User: The target is a DUF4440 domain-containing protein from Hyphomicrobiales: MMSERKDAGAEADALLTLLRMQEEELLAADQRASPEKVTELLADDFIEFARSGGIHDRDQTIAALARERTKHVRKASDFRVSLLGEGVALLTYRSTRQSPLDLEEQHSLRSSVWVRVQGRWRMRFPRARRAVSRWW

The starting design is an 89-residue minibinder: SADPDAPLTDADIAMIALLVDGSVEVLFERGGFVASPEELEERRADFRAEFEEEADSLKRQGVPVDDAVADRAFDALYEHRRAELEAQQ

How does it sit?

Expert: Its first and third helices lie across the target's strands. On helix 1, Ile13, Ile16, Ala17 and Val20 cover a hydrophobic patch that includes the target's Leu84, Val88, Leu90 and Phe125. Helix 3 adds polar contacts, with His80 hydrogen bonding to the target's Thr92. All structures and outcomes here come from computation, not measurement.

User: Does Leu18 to Asn make the binder less effective?

Expert: No, it is predicted to be more effective. Leu18, on helix 1, rests on the target's Phe49 and makes a backbone hydrogen bond to Arg130, whereas Asn18 has no lasting contact. The binder shifts, and its His80 gains a hydrogen bond to the target's Ser82, so the benefit may be indirect. This variant becomes the parent sequence, the best so far, on which further replacements are made.

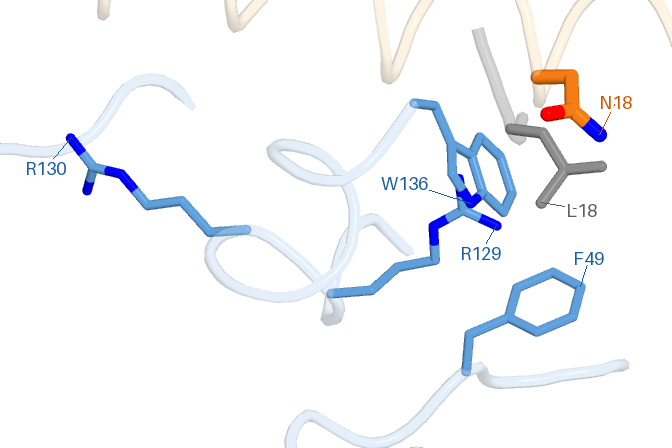
Leu18 to Asn near the target's Phe49 and Arg130, with the old side chain gray, the new one orange and target residues blue. Throughout, dashed lines are the polar contacts of just the one model drawn; a bond that most other predictions lack is treated as absent in the text.

User: Would Glu25 to Ala with Ala83 to Leu hurt binding?

Expert: Yes, it is predicted to hurt badly. Position 25, on helix 1, holds no contact either way. On helix 3, Leu83 still meets the target's Arg80 but lacks alanine's backbone hydrogen bond to it. The binder moves, losing packing on the target's Leu84 through Ile16 and on Val88 through Ile13. Neither replacement can be blamed alone.

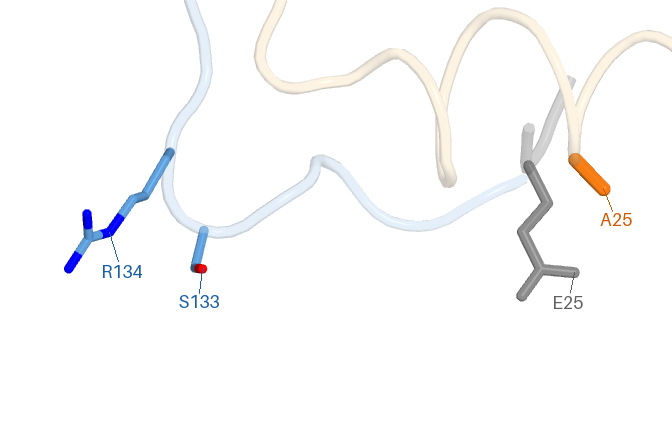
Glu25 to Ala near the target's Ser133 and Arg134.

User: Which binds more strongly, the parent sequence or Ala17 to Met with Val24 to His?

Expert: The variant is predicted to be stronger. Both positions are on helix 1. Ala17 reaches only the target's Phe125, while the longer methionine adds Ile47 and Arg124. Val24 lies against the target's Leu109; histidine hydrogen bonds to that backbone and to Ser111, and contacts Arg110 and Arg127. A polar ring plausibly suits this polar spot, though the pose shifts and either replacement could be responsible. Both carry forward.

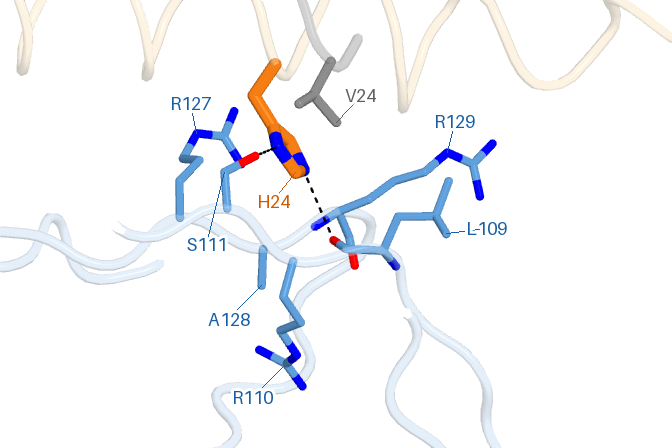
Val24 to His among the target's Leu109, Arg110, Ser111 and Arg127.

User: Could Ala2 to Pro boost binding?

Expert: No, predicted binding falls sharply, and Ala2 stays. Neither residue, in the N-terminal loop, engages the target. The binder's Ile13 loses the target's Val88 and Ile16 loses Val113, but the contacts don't show why proline should cause that.

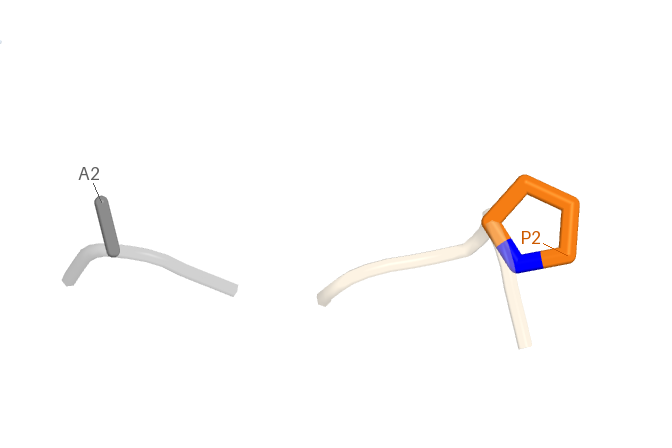
Ala2 to Pro, with the old binder overlaid on the new pose and no target residue close enough to draw.

User: Is binding preserved, improved or reduced after Ala55 to Ile?

Expert: Greatly reduced, by prediction. This helix 2 position is off the interface before and after, yet Ile13 and Ile16 lose those same contacts. A bulkier side chain might disturb the binder's own packing, but that is conjecture.

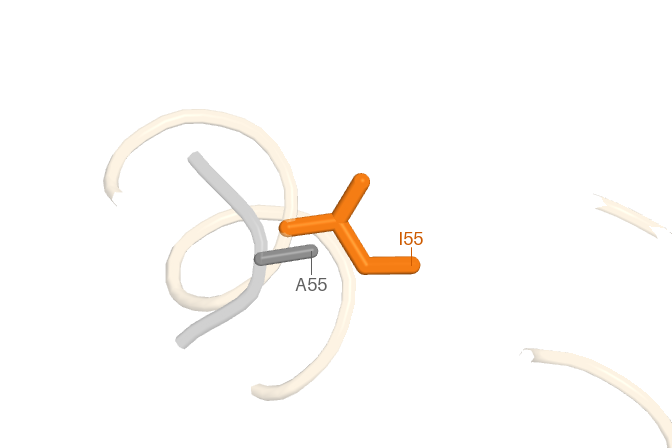
Ala55 to Ile, with no target residue close enough to draw.

User: Classify the effect of changing Asn18 back to Leu.

Expert: Predicted binding is strongly decreased. Leucine does not recover its original contacts, and the binder's Asp21 loses its hold on the target's Arg127. Asn18 stays, now favored over leucine in two backgrounds without itself gripping the target.

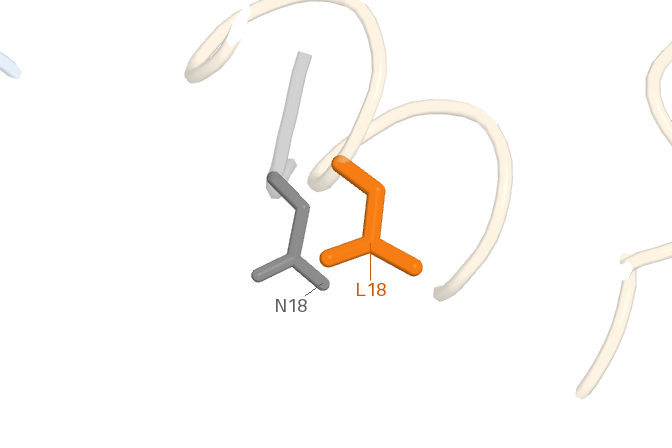
Asn18 to Leu, with no target residue close enough to draw.

User: Does Glu54 to Arg weaken the binder?

Expert: Yes, it is predicted to be far weaker, so it is not kept. The charge reversal is on helix 2, with no target contact either way. The pose shifts, separating Ile13 from the target's Val115 and Met17 from Arg124, for no evident reason.

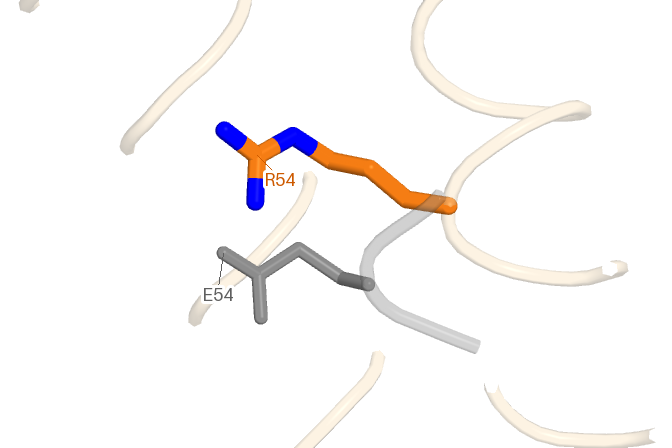
Glu54 to Arg, with no target residue close enough to draw.

User: Would Ser23 to Gly, Glu54 to Arg and Ala73 to Ile together hurt?

Expert: No, they are predicted to help, and all three enter the parent sequence. On helix 3, Ala73 only grazes the target's Leu84, whereas isoleucine packs against it, a natural hydrophobic pairing. The binder's Glu79 also gains a salt bridge to the target's Arg80. Position 23, on helix 1, and position 54 remain out of contact. Ile73 is a plausible contributor but is never tested alone, and Arg54's effect apparently depends on its context.

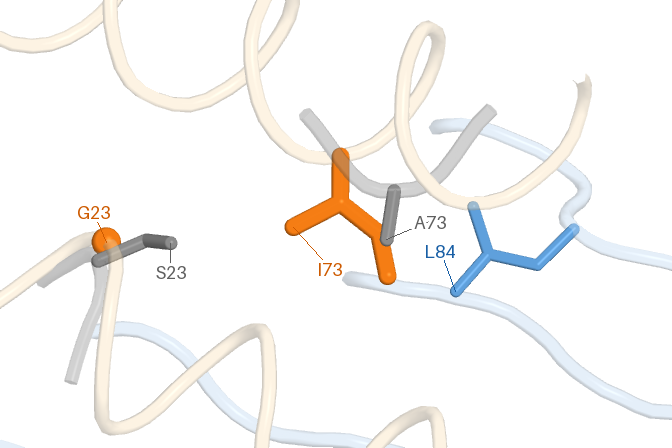
Ala73 to Ile and Ser23 to Gly, shown with the target's Leu84.

User: Rank Ile16 to Leu with Gln88 to Leu against the parent sequence.

Expert: The parent sequence is predicted to bind more strongly. Ile16 spans the target's Leu84 and Val113, but leucine meets Phe125 instead. The binder's position 88, on helix 3, makes no contact either way. Branching may matter at position 16, although this pair cannot establish that.

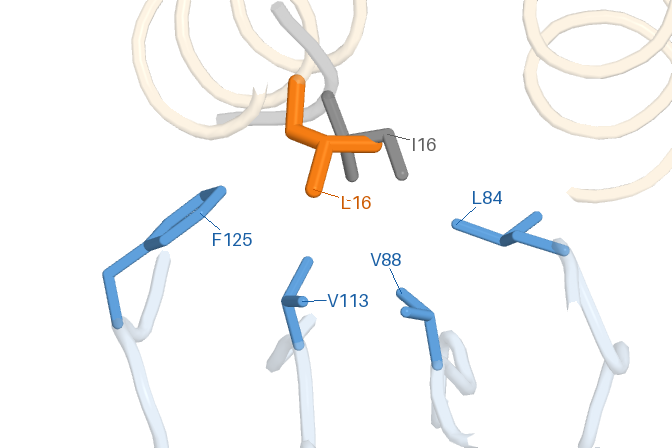
Ile16 to Leu among the target's Leu84, Val88, Val113 and Phe125.

User: Could His24 to Leu, Phe28 to Ile and Arg72 to Met strengthen binding?

Expert: No, the prediction is far worse, and no reliable pose emerges. In the parent sequence, His24 hydrogen bonds to the target's Ser111, Phe28 on helix 1 lies against Leu109 and Arg129, and Arg72 on helix 3 bonds to the Leu83 backbone. The new side chains cannot form such hydrogen bonds, a possible cause, but their contacts are unknown.

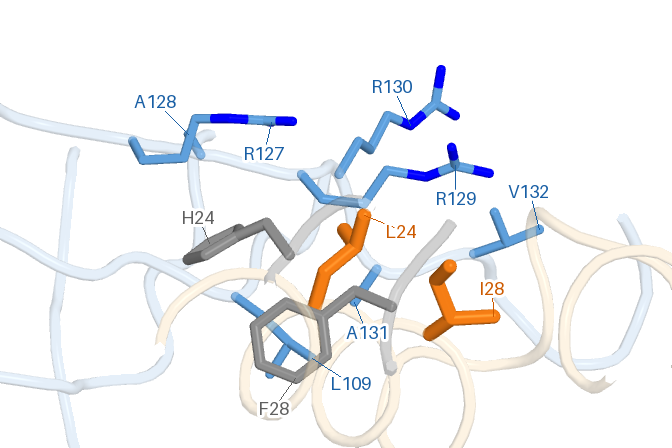
His24 to Leu and Phe28 to Ile, overlaid on the earlier pose near the target's Leu109, Arg127 and Arg129.

User: What happens to binding after Asp5 to Glu, Leu8 to Met and Phe28 to Glu?

Expert: It is predicted to be preserved, and the parent sequence stays. In the N-terminal loop, either acid at position 5 just brushes the target's Glu86, while Met8 keeps leucine's contacts with Gly85 and Val88 and adds Leu84. Glu28 retains phenylalanine's partners and forms a salt bridge with the target's Arg129, so a ring seems dispensable there.

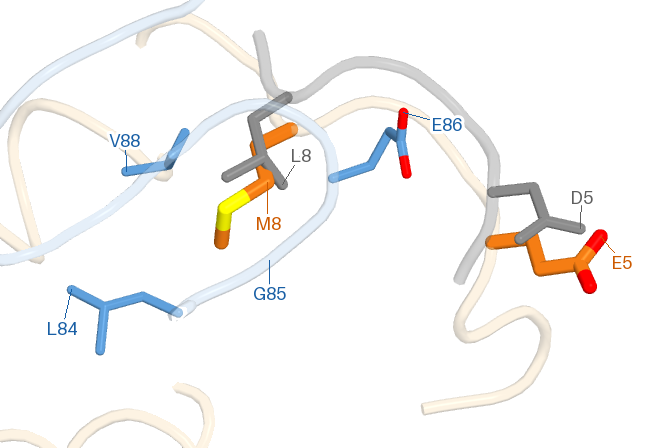
Leu8 to Met and Asp5 to Glu near the target's Leu84, Gly85, Glu86 and Val88.

User: Does Leu77 to Tyr leave binding increased, decreased or unchanged?

Expert: Essentially unchanged in the prediction, so Leu77 stays. From helix 3, leucine scarcely reaches the target's Leu90, Thr92 and Ser111. Tyrosine packs against them and hydrogen bonds to Ser111. However, Ile16 loses the target's Leu84 and Leu8 loses Gly85, which may offset the gain.

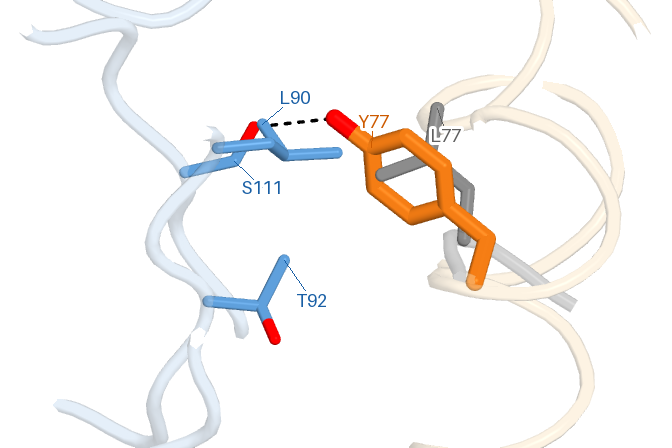
Leu77 to Tyr beside the target's Leu90, Thr92 and Ser111.

User: Do Leu8 to Met, Ile13 to Leu and Glu29 to Ser make the binder less effective?

Expert: No, it is predicted to be about equally effective, and the parent sequence stands. Met8 keeps leucine's contacts, and Leu13 holds the target's Val88 and Val115 while losing Arg124. On helix 1, Ser29 gives up glutamate's salt bridge to the target's Arg127, suggesting that bridge is not essential.

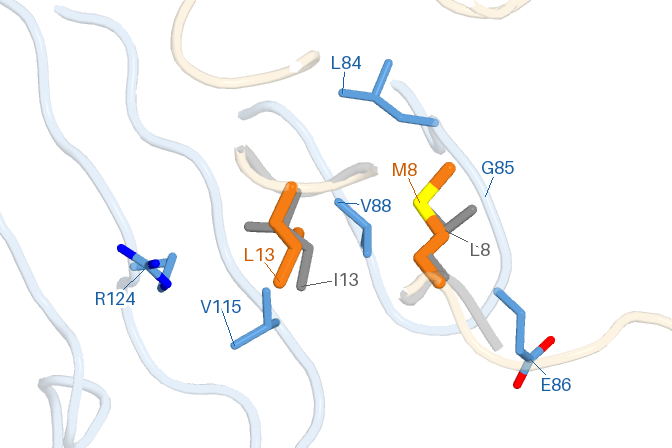
Leu8 to Met and Ile13 to Leu near the target's Gly85, Val88, Val115 and Arg124.

User: Would Asp5 to Glu, Leu8 to Arg and Phe28 to Val hurt?

Expert: No real effect is predicted, so none is adopted. Glu5 drifts clear of the target's Glu86. Arg8 still covers Gly85 and Val88, probably with its hydrocarbon stem, and hydrogen bonds to the target's Leu84 backbone. The smaller Val28 keeps contact with the target's Leu109 and Arg129.

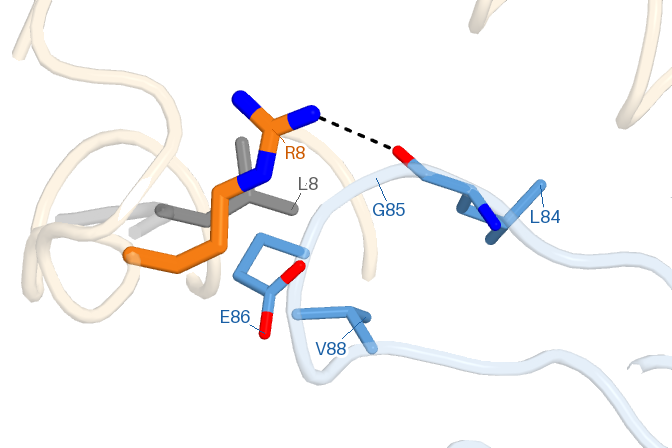
Leu8 to Arg near the target's Leu84, Gly85, Glu86 and Val88.

User: How does Glu29 to Gln with His80 to Gln and Glu84 to Gly rank against the parent sequence?

Expert: The parent sequence is predicted to be stronger. Gln29 loses the bridge to the target's Arg127. Gln80 keeps histidine's hydrogen bonds to the target's Tyr93 and Arg110 backbones and adds one to Ser111, but stops packing on Tyr93 and Leu109. Gly84 also loses the target's Leu109 and could loosen helix 3. Since the variant with Ser29 holds level, the helix 3 replacements are the likelier cause.

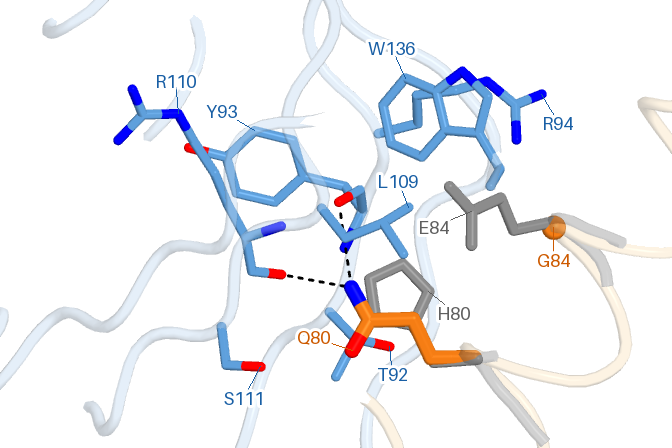
His80 to Gln and Glu84 to Gly near the target's Thr92, Tyr93, Leu109 and Arg110.

User: Could Val20 to Ala with Ala87 to Thr boost binding?

Expert: No, a large drop is predicted. Val20 sits against the target's Leu90, which alanine seems too short to reach. On helix 3, position 87 trades a glancing contact with the target's Arg94 for one with Asp78. Glu79's bridge to the target's Arg80 also disappears. Lost hydrophobic packing is a reasonable suspect, though it is not isolated.

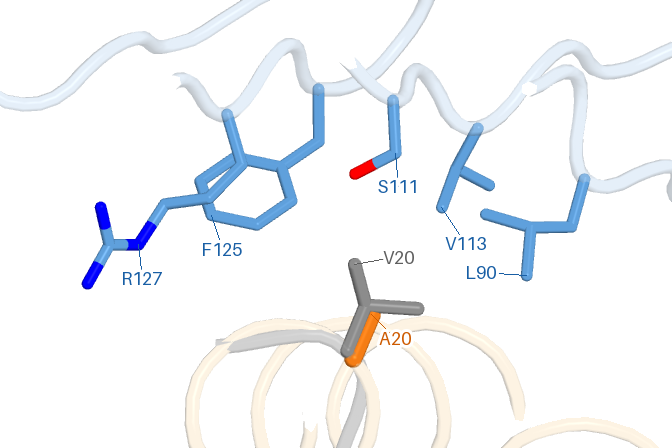
Val20 to Ala near the target's Leu90, Val113 and Phe125.

User: Which design is best overall?

Expert: The one carrying Met17, Asn18, Gly23, His24, Arg54 and Ile73, which is predicted to bind far better than the start, with a confidently modelled interface: SADPDAPLTDADIAMIMNLVDGGHEVLFERGGFVASPEELEERRADFRAEFEERADSLKRQGVPVDDAVADRIFDALYEHRRAELEAQQ

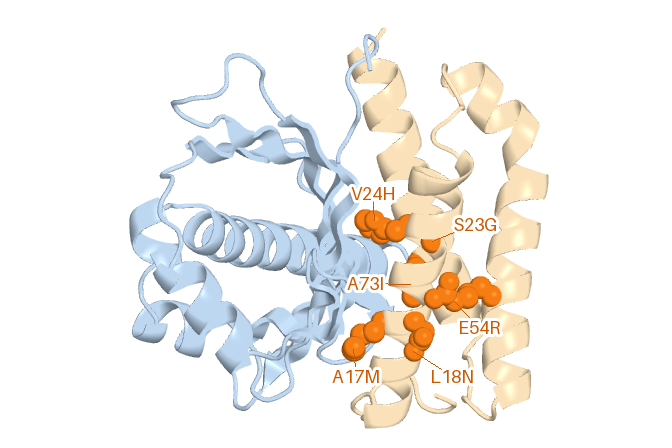
The final complex, with the target pale blue, the binder pale orange and side chains that differ from the start as orange spheres.

User: What does this target want from a binder?

Expert: The predictions favor hydrophobic side chains over its strands: Ile or Leu at binder position 13 on the target's Val88 and Val115, Ile16 and Ile73 on Leu84, Met17 on Ile47 and Phe125, and Val20 on Leu90. Beside that patch, they favor histidines at 24 and 80, which both pack and hydrogen bond around the target's Ser111 and Tyr93. The binder's Asp21 and Glu79 pair with the target's Arg127 and Arg80, while positions 8, 28 and 77 tolerate some variety.

They argue against shrinking Val20, replacing the histidines or putting Leu at 16, though that evidence comes from combined replacements. They also disfavor Leu18, Pro2 and Ile55, even though these hold no contact with the target in their variants.